# A helical minibinder against the ATP synthase epsilon chain

The starting design was a 69-residue minibinder whose four helices lay against the β-strands and adjoining loops of the ATP synthase epsilon chain from Planctomycetota. All structures and binding outcomes described here were predicted by computation, not measured.

Target sequence: MAGLRCIVVTPERKVLEETADAVTVPLPDGELGIYPLHAPLIGRLGAGELRVRQGEKLRRFYVEGGFVEVLNDVVSVVTTRALTVRELAPDVLHQQLEQVIQTRAAGDEAIAERNAQAARLRAMLRIARRGE

Starting binder sequence: EEEYSEEEIEEKAEDILKILDAIRKGDDETTKEALKEAAKSNGGKLSTLYRAAGNPKVMQKVRERRKQQ

Folding the sequences together gives this model.
Amino acid sequence: MAGLRCIVVTPERKVLEETADAVTVPLPDGELGIYPLHAPLIGRLGAGELRVRQGEKLRRFYVEGGFVEVLNDVVSVVTTRALTVRELAPDVLHQQLEQVIQTRAAGDEAIAERNAQAARLRAMLRIARRGE
Amino acid sequence: EEEYSEEEIEEKAEDILKILDAIRKGDDETTKEALKEAAKSNGGKLSTLYRAAGNPKVMQKVRERRKQQ
Repeated sequence: MAGLRCIVVTPERKVLEETADAVTVPLPDGELGIYPLHAPLIGRLGAGELRVRQGEKLRRFYVEGGFVEVLNDVVSVVTTRALTVRELAPDVLHQQLEQVIQTRAAGDEAIAERNAQAARLRAMLRIARRGE
Repeated sequence: EEEYSEEEIEEKAEDILKILDAIRKGDDETTKEALKEAAKSNGGKLSTLYRAAGNPKVMQKVRERRKQQ
């Protein structure tokens, strides 16, 4: 039957609940491949590409951090945002990045937020290019 | 790594466990409620809880509580 069960939630909704042969999650410092019978794990989710493999089908999402649990072949991903590659429109993302770069920010917190927004948009663009 | 009091560690761990338990039960409404409650406990922002998930003491508490289930 199914090897893994992958569940992805955001504050607004359950984005995905599917069986899977393998799940790759982004960590703060790399990626982790999860297969059936993986040891229990609870950890921080990085910002990057979540991949869910189901036979020949590969589903890709941008996720924006959070936490992840692997337990008894259930992978639970709790994240702020989960966007499909189709939702990552390169033209819109490029426009948003240009606006963020051109925003004048005064003070350490405003500058850090502008830079964080730019980094997130660049990560989304990298994923959008791979999905084509 | 942020410094949390022992009480804050317990609160953050409980918030994380409630979300994970709700997800595993498979009930969308329960999951949504757990996320809302966690947001309220964290100043309306789940990002605060997500940062706490990077704290070794918080996650150790989560793992300890998970083993007791």

Target F67 lay at the centre of the site, surrounded by binder I16, I19 and L20 from helix 1 and Y50 and A53 from helix 3. On one flank, helix 2 met target P11 and K14. On the other, helix 4 covered target I42 and formed a salt bridge with target E69.

Each design was built from, and compared with, the best so far, called the reference. Target residues are always labelled as such, and all others belong to the binder.

## 1. I19L, L20K and L46Y

Together, the I19L, L20K and L46Y substitutions greatly reduced predicted affinity. The original residues had contacted target F67, V78, E69 and P11, but the variant could not be placed reliably on the target. A lysine beside the central phenyl ring may have been costly, although no single substitution could be blamed.

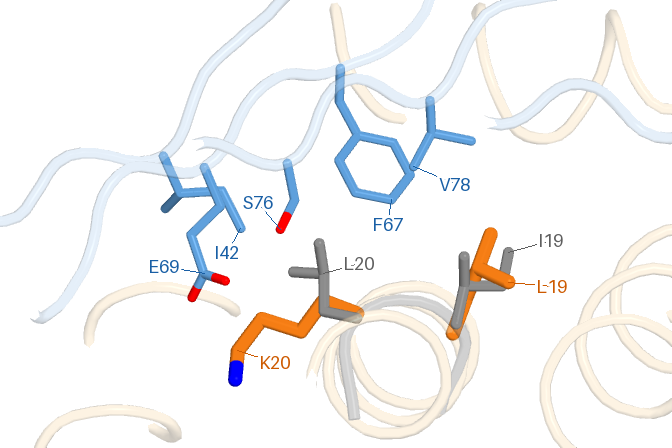
L20K and I19L near target I42, F67, E69 and V78, with old side chains in gray, new ones in orange and target residues in blue. These views use one predicted model apiece and draw its polar contacts as dashes; the text goes by what most predictions agree on, which may be fewer bonds.

## 2. R51K

Introduced into the reference, R51K produced essentially no change in modelled binding. Neither side chain made a lasting contact from this helix 3 position, and the positive charge was conserved. The starting design remained the reference.

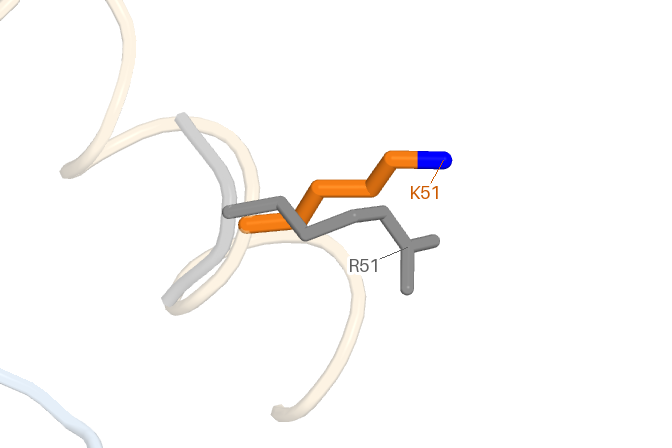
R51K, with no target residue near enough to be drawn.

## 3. L35V and Y50Q

In silico, the affinity of the variant with L35V and Y50Q declined relative to the reference. Valine kept the leucine's contact with target P11. The tyrosine had spanned target G66, F67, V78, T79 and T80, whereas glutamine reached only target G66. Loss of the broad aromatic face was a plausible cause, though the substitutions were not separated.

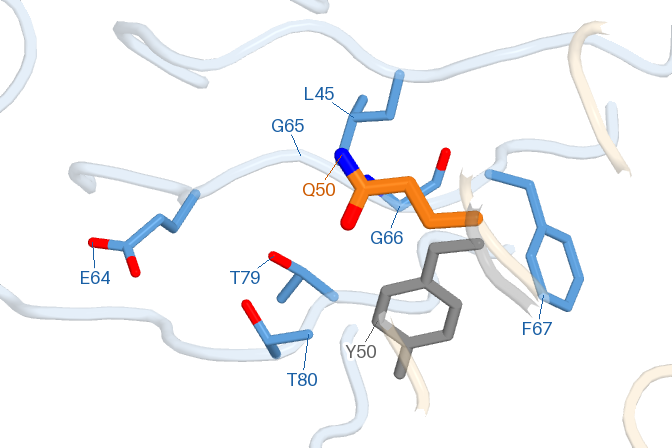
Y50Q beside target G66, F67, T79 and T80.

## 4. K32M and R51K

For predicted binding, K32M with R51K was beneficial. In helix 2, K32 had lacked a stable partner, but methionine settled against target E12 and R13, while position 51 stayed free. Nearby, L35 left target P11, and I23 gained target S76.

Because R51K alone had been neutral, the gain probably came from methionine, which can lie along the carbon portions of charged residues without repelling an arginine. Both substitutions were carried forward in the new reference.

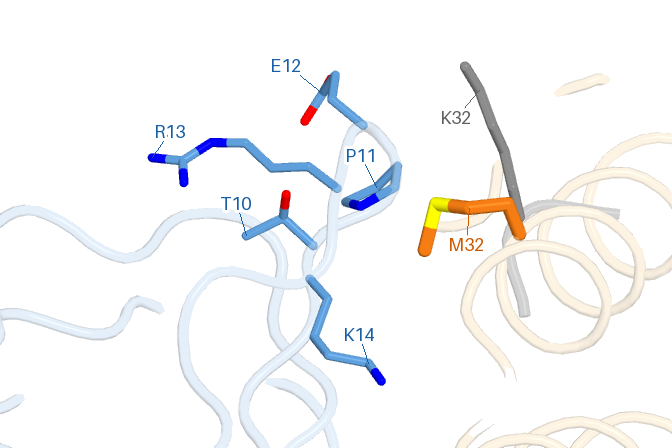
K32M beside target P11, E12, R13 and K14.

## 5. Y50F

Carrying Y50F, the binder was predicted to bind better than the reference. Removing the hydroxyl cost a hydrogen bond to the backbone of target T79. The ring nevertheless stayed on target F67, V78, T79 and T80, and exchanged target G66 for target P11. The hydrogen bond may not have repaid the cost of taking the hydroxyl out of water. This design became the reference.

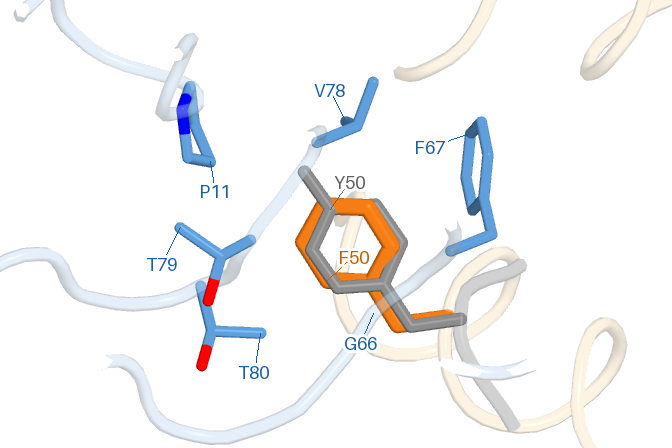
Y50F among target P11, F67, V78, T79 and T80.

## 6. I19F and D28K

Where I19F and D28K were made, computed affinity fell sharply. I19 had touched target F67 and V78, but the bulkier phenylalanine kept only the latter. D28K replaced a salt bridge to target K14 with a meeting of two lysines. Poor steric fit, charge repulsion or both could have been responsible.

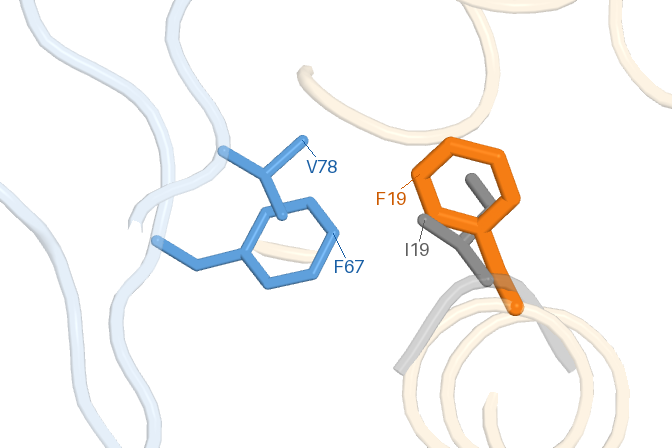
I19F beside target F67 and V78.

## 7. I19N, L20M and R63G

The I19N, L20M and R63G substitutions reduced predicted affinity by a wide margin. Asparagine gave up the contacts of I19 with target F67 and V78, and glycine removed the hydrogen bond from R63 to the backbone of target I42. Methionine reached further than L20, adding target I42, V68, S76 and V78. Any benefit was apparently outweighed, perhaps by a polar group in the nonpolar centre or by a glycine loosening helix 4.

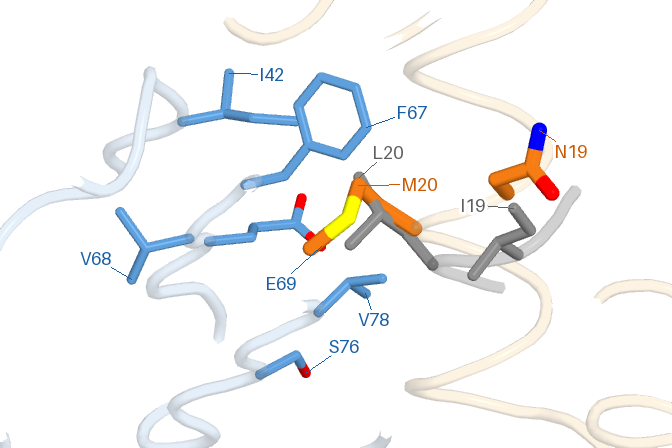
L20M and I19N near target I42, F67, E69 and V78.

## 8. D27N and L35Y

Introduced into the reference, D27N and L35Y produced a loss in modelled binding. Loop residue D27 had only grazed target K14, and asparagine had no lasting contact. Tyrosine extended the reach of position 35 from target V9 to target T10, P11 and V78 as well, but I19 lost target F67. The large ring may have gained its contacts at a neighbour's expense.

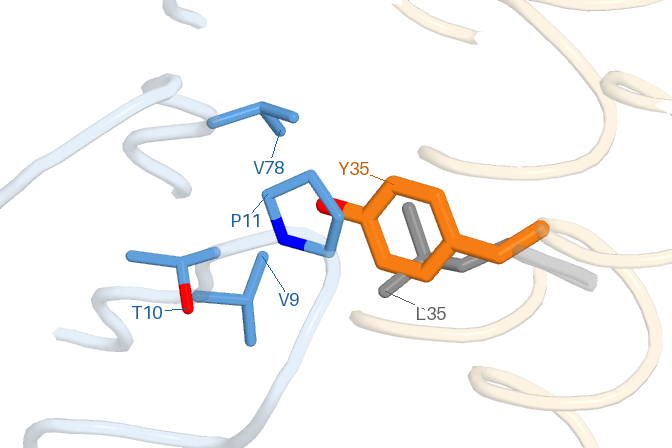
L35Y against target V9, T10, P11 and V78.

## 9. D28N

In silico, the D28N variant's affinity was on par with the reference. The salt bridge to target K14 gave way to a glancing contact, but the neutral amide also ended a close approach to the like charge of target E17. These effects may have cancelled, and the substitution was not kept.

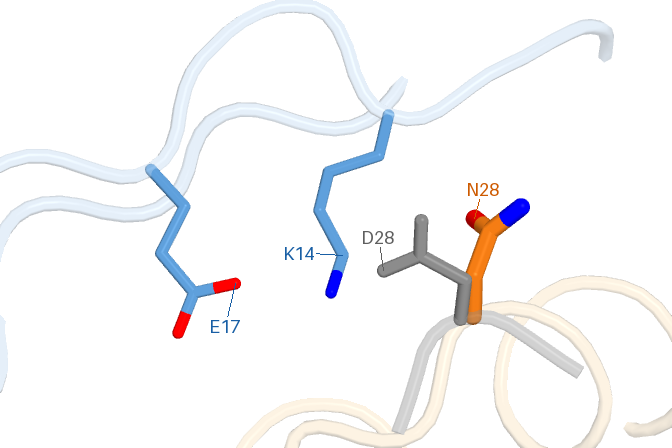
D28N near target K14 and E17.

## 10. T30S

For predicted binding, T30S was neutral. Neither threonine nor serine engaged the target from this helix 2 position, so the missing methyl group presumably mattered little. The reference was unchanged.

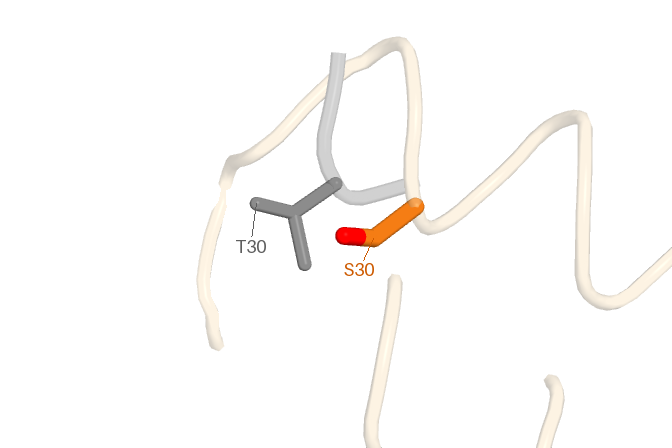
T30S, with no target residue within drawing distance.

## 11. D28L

Carrying D28L, the binder was expected to bind worse than the reference. Leucine lost the salt bridge and scarcely reached target K14. Asparagine had done the same without penalty, so the missing bridge was not a sufficient explanation. More likely, a position beside charged target residues suited a polar side chain better than a hydrocarbon.

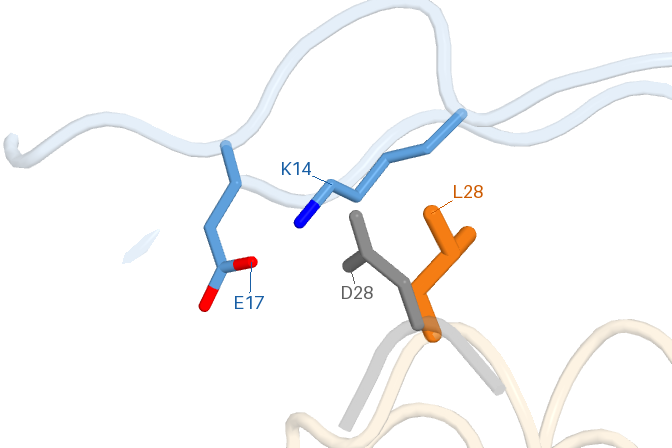
D28L near target K14 and E17.

## 12. L35I

Where L35I was made, computed affinity was preserved. The side chain's contact shifted from target V9 to target P11, apparently an even trade between nonpolar partners. The reference kept its leucine.

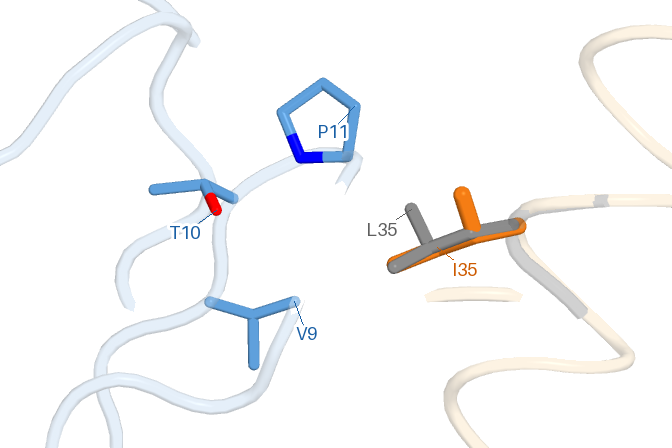
L35I beside target V9, T10 and P11.

## 13. G54E and R66H

The G54E and R66H substitutions reduced predicted affinity. Glutamate lay against target R44, which G54 had hardly reached, but formed no salt bridge, and neighbouring A53 lost target F67. In helix 4, histidine kept target I42 and added target L71, but offered target E69 a hydrogen bond in place of the arginine's salt bridge. Either the disturbed packing or the lost charge pair could have contributed.

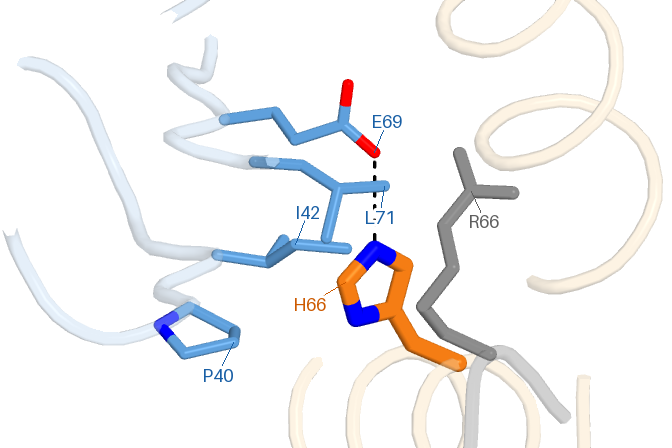
R66H near target I42, E69 and L71.

## 14. I16V

Introduced into the reference, I16V produced no appreciable change in modelled binding. Valine, one carbon smaller, still rested on target F67, which suggested that the extra carbon was dispensable. It was not carried forward.

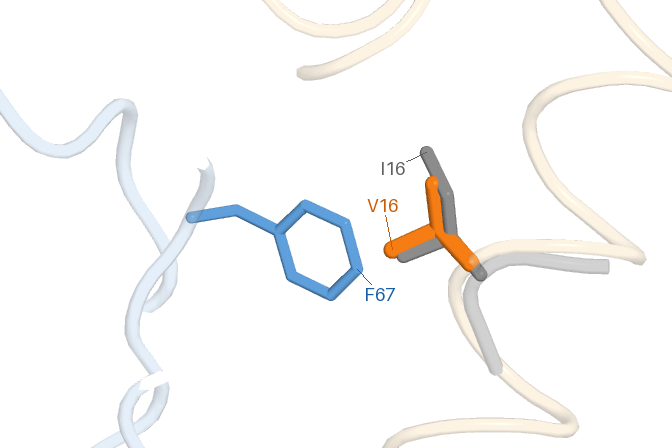
I16V beside target F67.

## 15. I23L and F50H

In silico, affinity with I23L and F50H declined relative to the reference. Leucine retained the contacts of I23 with target I7, V9 and S76. Histidine kept most of the phenylalanine's partners and formed a hydrogen bond to target T80, but lost target P11. The result fitted a preference for a nonpolar ring at position 50, although an effect of I23L could not be excluded.

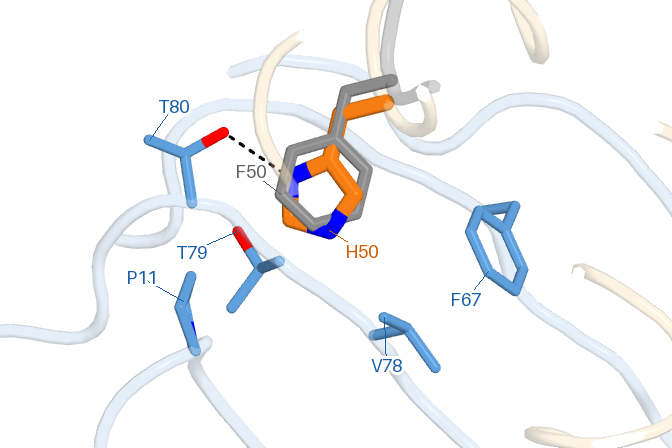
F50H among target P11, F67, V78, T79 and T80.

## 16. T31E

For predicted binding, T31E was detrimental. Glutamate kept the threonine's contact with target V9 and added a salt bridge to target K14, while D28 ceased to pack against that lysine. The contacts did not clearly explain the loss. The new carboxylate may have competed with D28 or been poorly hydrated beside the valine.

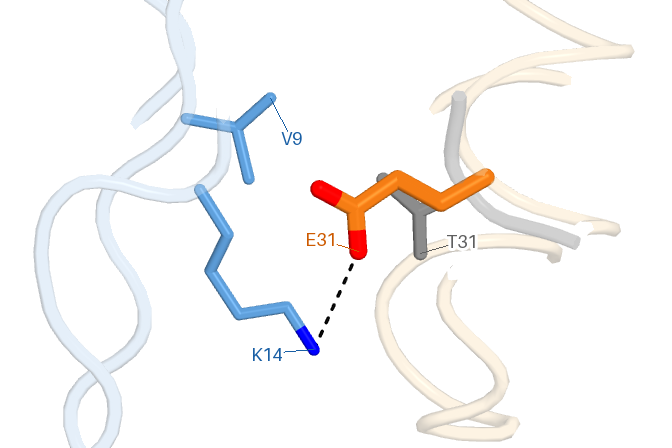
T31E beside target V9 and K14.

## 17. R66Y

Carrying R66Y, the binder was predicted to bind far worse than the reference. Arginine had leaned on target I42 and formed a salt bridge with target E69. Tyrosine lost both interactions, instead lying against target E69 and L71 and hydrogen bonding to the glutamate. A new bridge from R24 to target E69 did not rescue the design. As with histidine, a neutral ring seemed a poor replacement for a flexible cation.

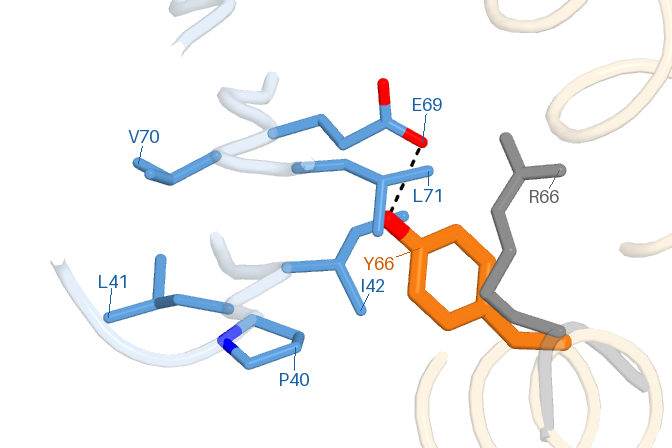
R66Y near target I42, E69 and L71.

## 18. R24E, M59A and R63L

Where R24E, M59A and R63L were made, computed affinity climbed. Glutamate abandoned the packing and backbone hydrogen bond that R24 had made with target L71. In helix 4, alanine met target I42 where methionine had met target G43. Leucine exchanged the hydrogen bond from R63 to the backbone of target I42 for packing across target P40, L41 and I42. On the far flank, M32 and L35 gained target P11 as F50 lost it.

A closer nonpolar fit of helix 4 was a reasonable explanation, but none of the substitutions was tested alone. All three entered the new reference.

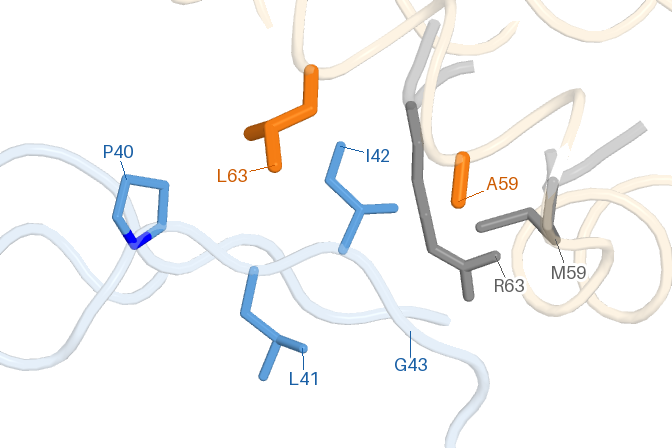
R63L and M59A against target P40, L41, I42 and G43.

## 19. L20A, A53T and R66Q

The L20A, A53T and R66Q substitutions reduced predicted affinity. Alanine lost the hold of L20 on target F67 and only brushed target E69, while threonine at position 53 remained on target F67. Glutamine kept target L71 but turned the salt bridge with target E69 into a hydrogen bond. Thinner central packing and the missing charge were both plausible causes, and the reference stood.

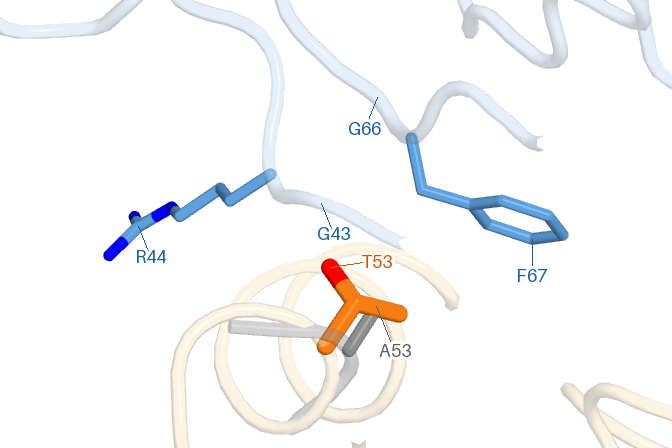
A53T near target G43, R44, G66 and F67.

## The final design

The best design overall was design 18, which carried R24E, K32M, Y50F, R51K, M59A and R63L. It was predicted to bind far better than the starting design, and its interface was modelled with confidence.

Final binder sequence: EEEYSEEEIEEKAEDILKILDAIEKGDDETTMEALKEAAKSNGGKLSTLFKAAGNPKVAQKVLERRKQQ

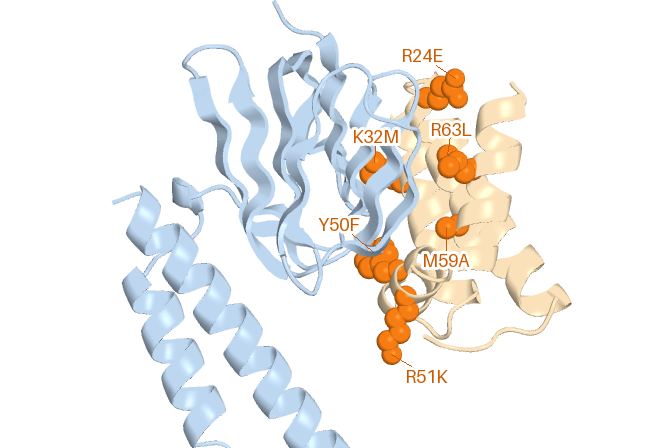
The final complex, with the target in pale blue, the binder in pale orange and side chains that differ from the start as orange spheres.

## What this target wants from a binder

The predictions favored a nonpolar centre, with I16, I19, L20, F50 and A53 covering target F67 and V78, and I23 on target I7 and V9. Phenylalanine was preferred to tyrosine at position 50, and valine sufficed at 16. Every design that altered I19 or L20, or put glutamine or histidine at 50, fared worse, though always with other substitutions present.

Along target V9 to K14, the models favored methionine at 32, leucine or isoleucine at 35, and a small polar residue at 28. On the opposite flank, they favored arginine at 66, paired with target E69. Alanine at 59 and leucine at 63 suited the surface around target I42, as part of a set that included R24E.

The predictions argued most directly against tyrosine at 66, leucine at 28 and glutamate at 31. They also cautioned against adding contacts for their own sake, since designs that gained a hydrogen bond, a salt bridge or a larger ring often lost predicted affinity.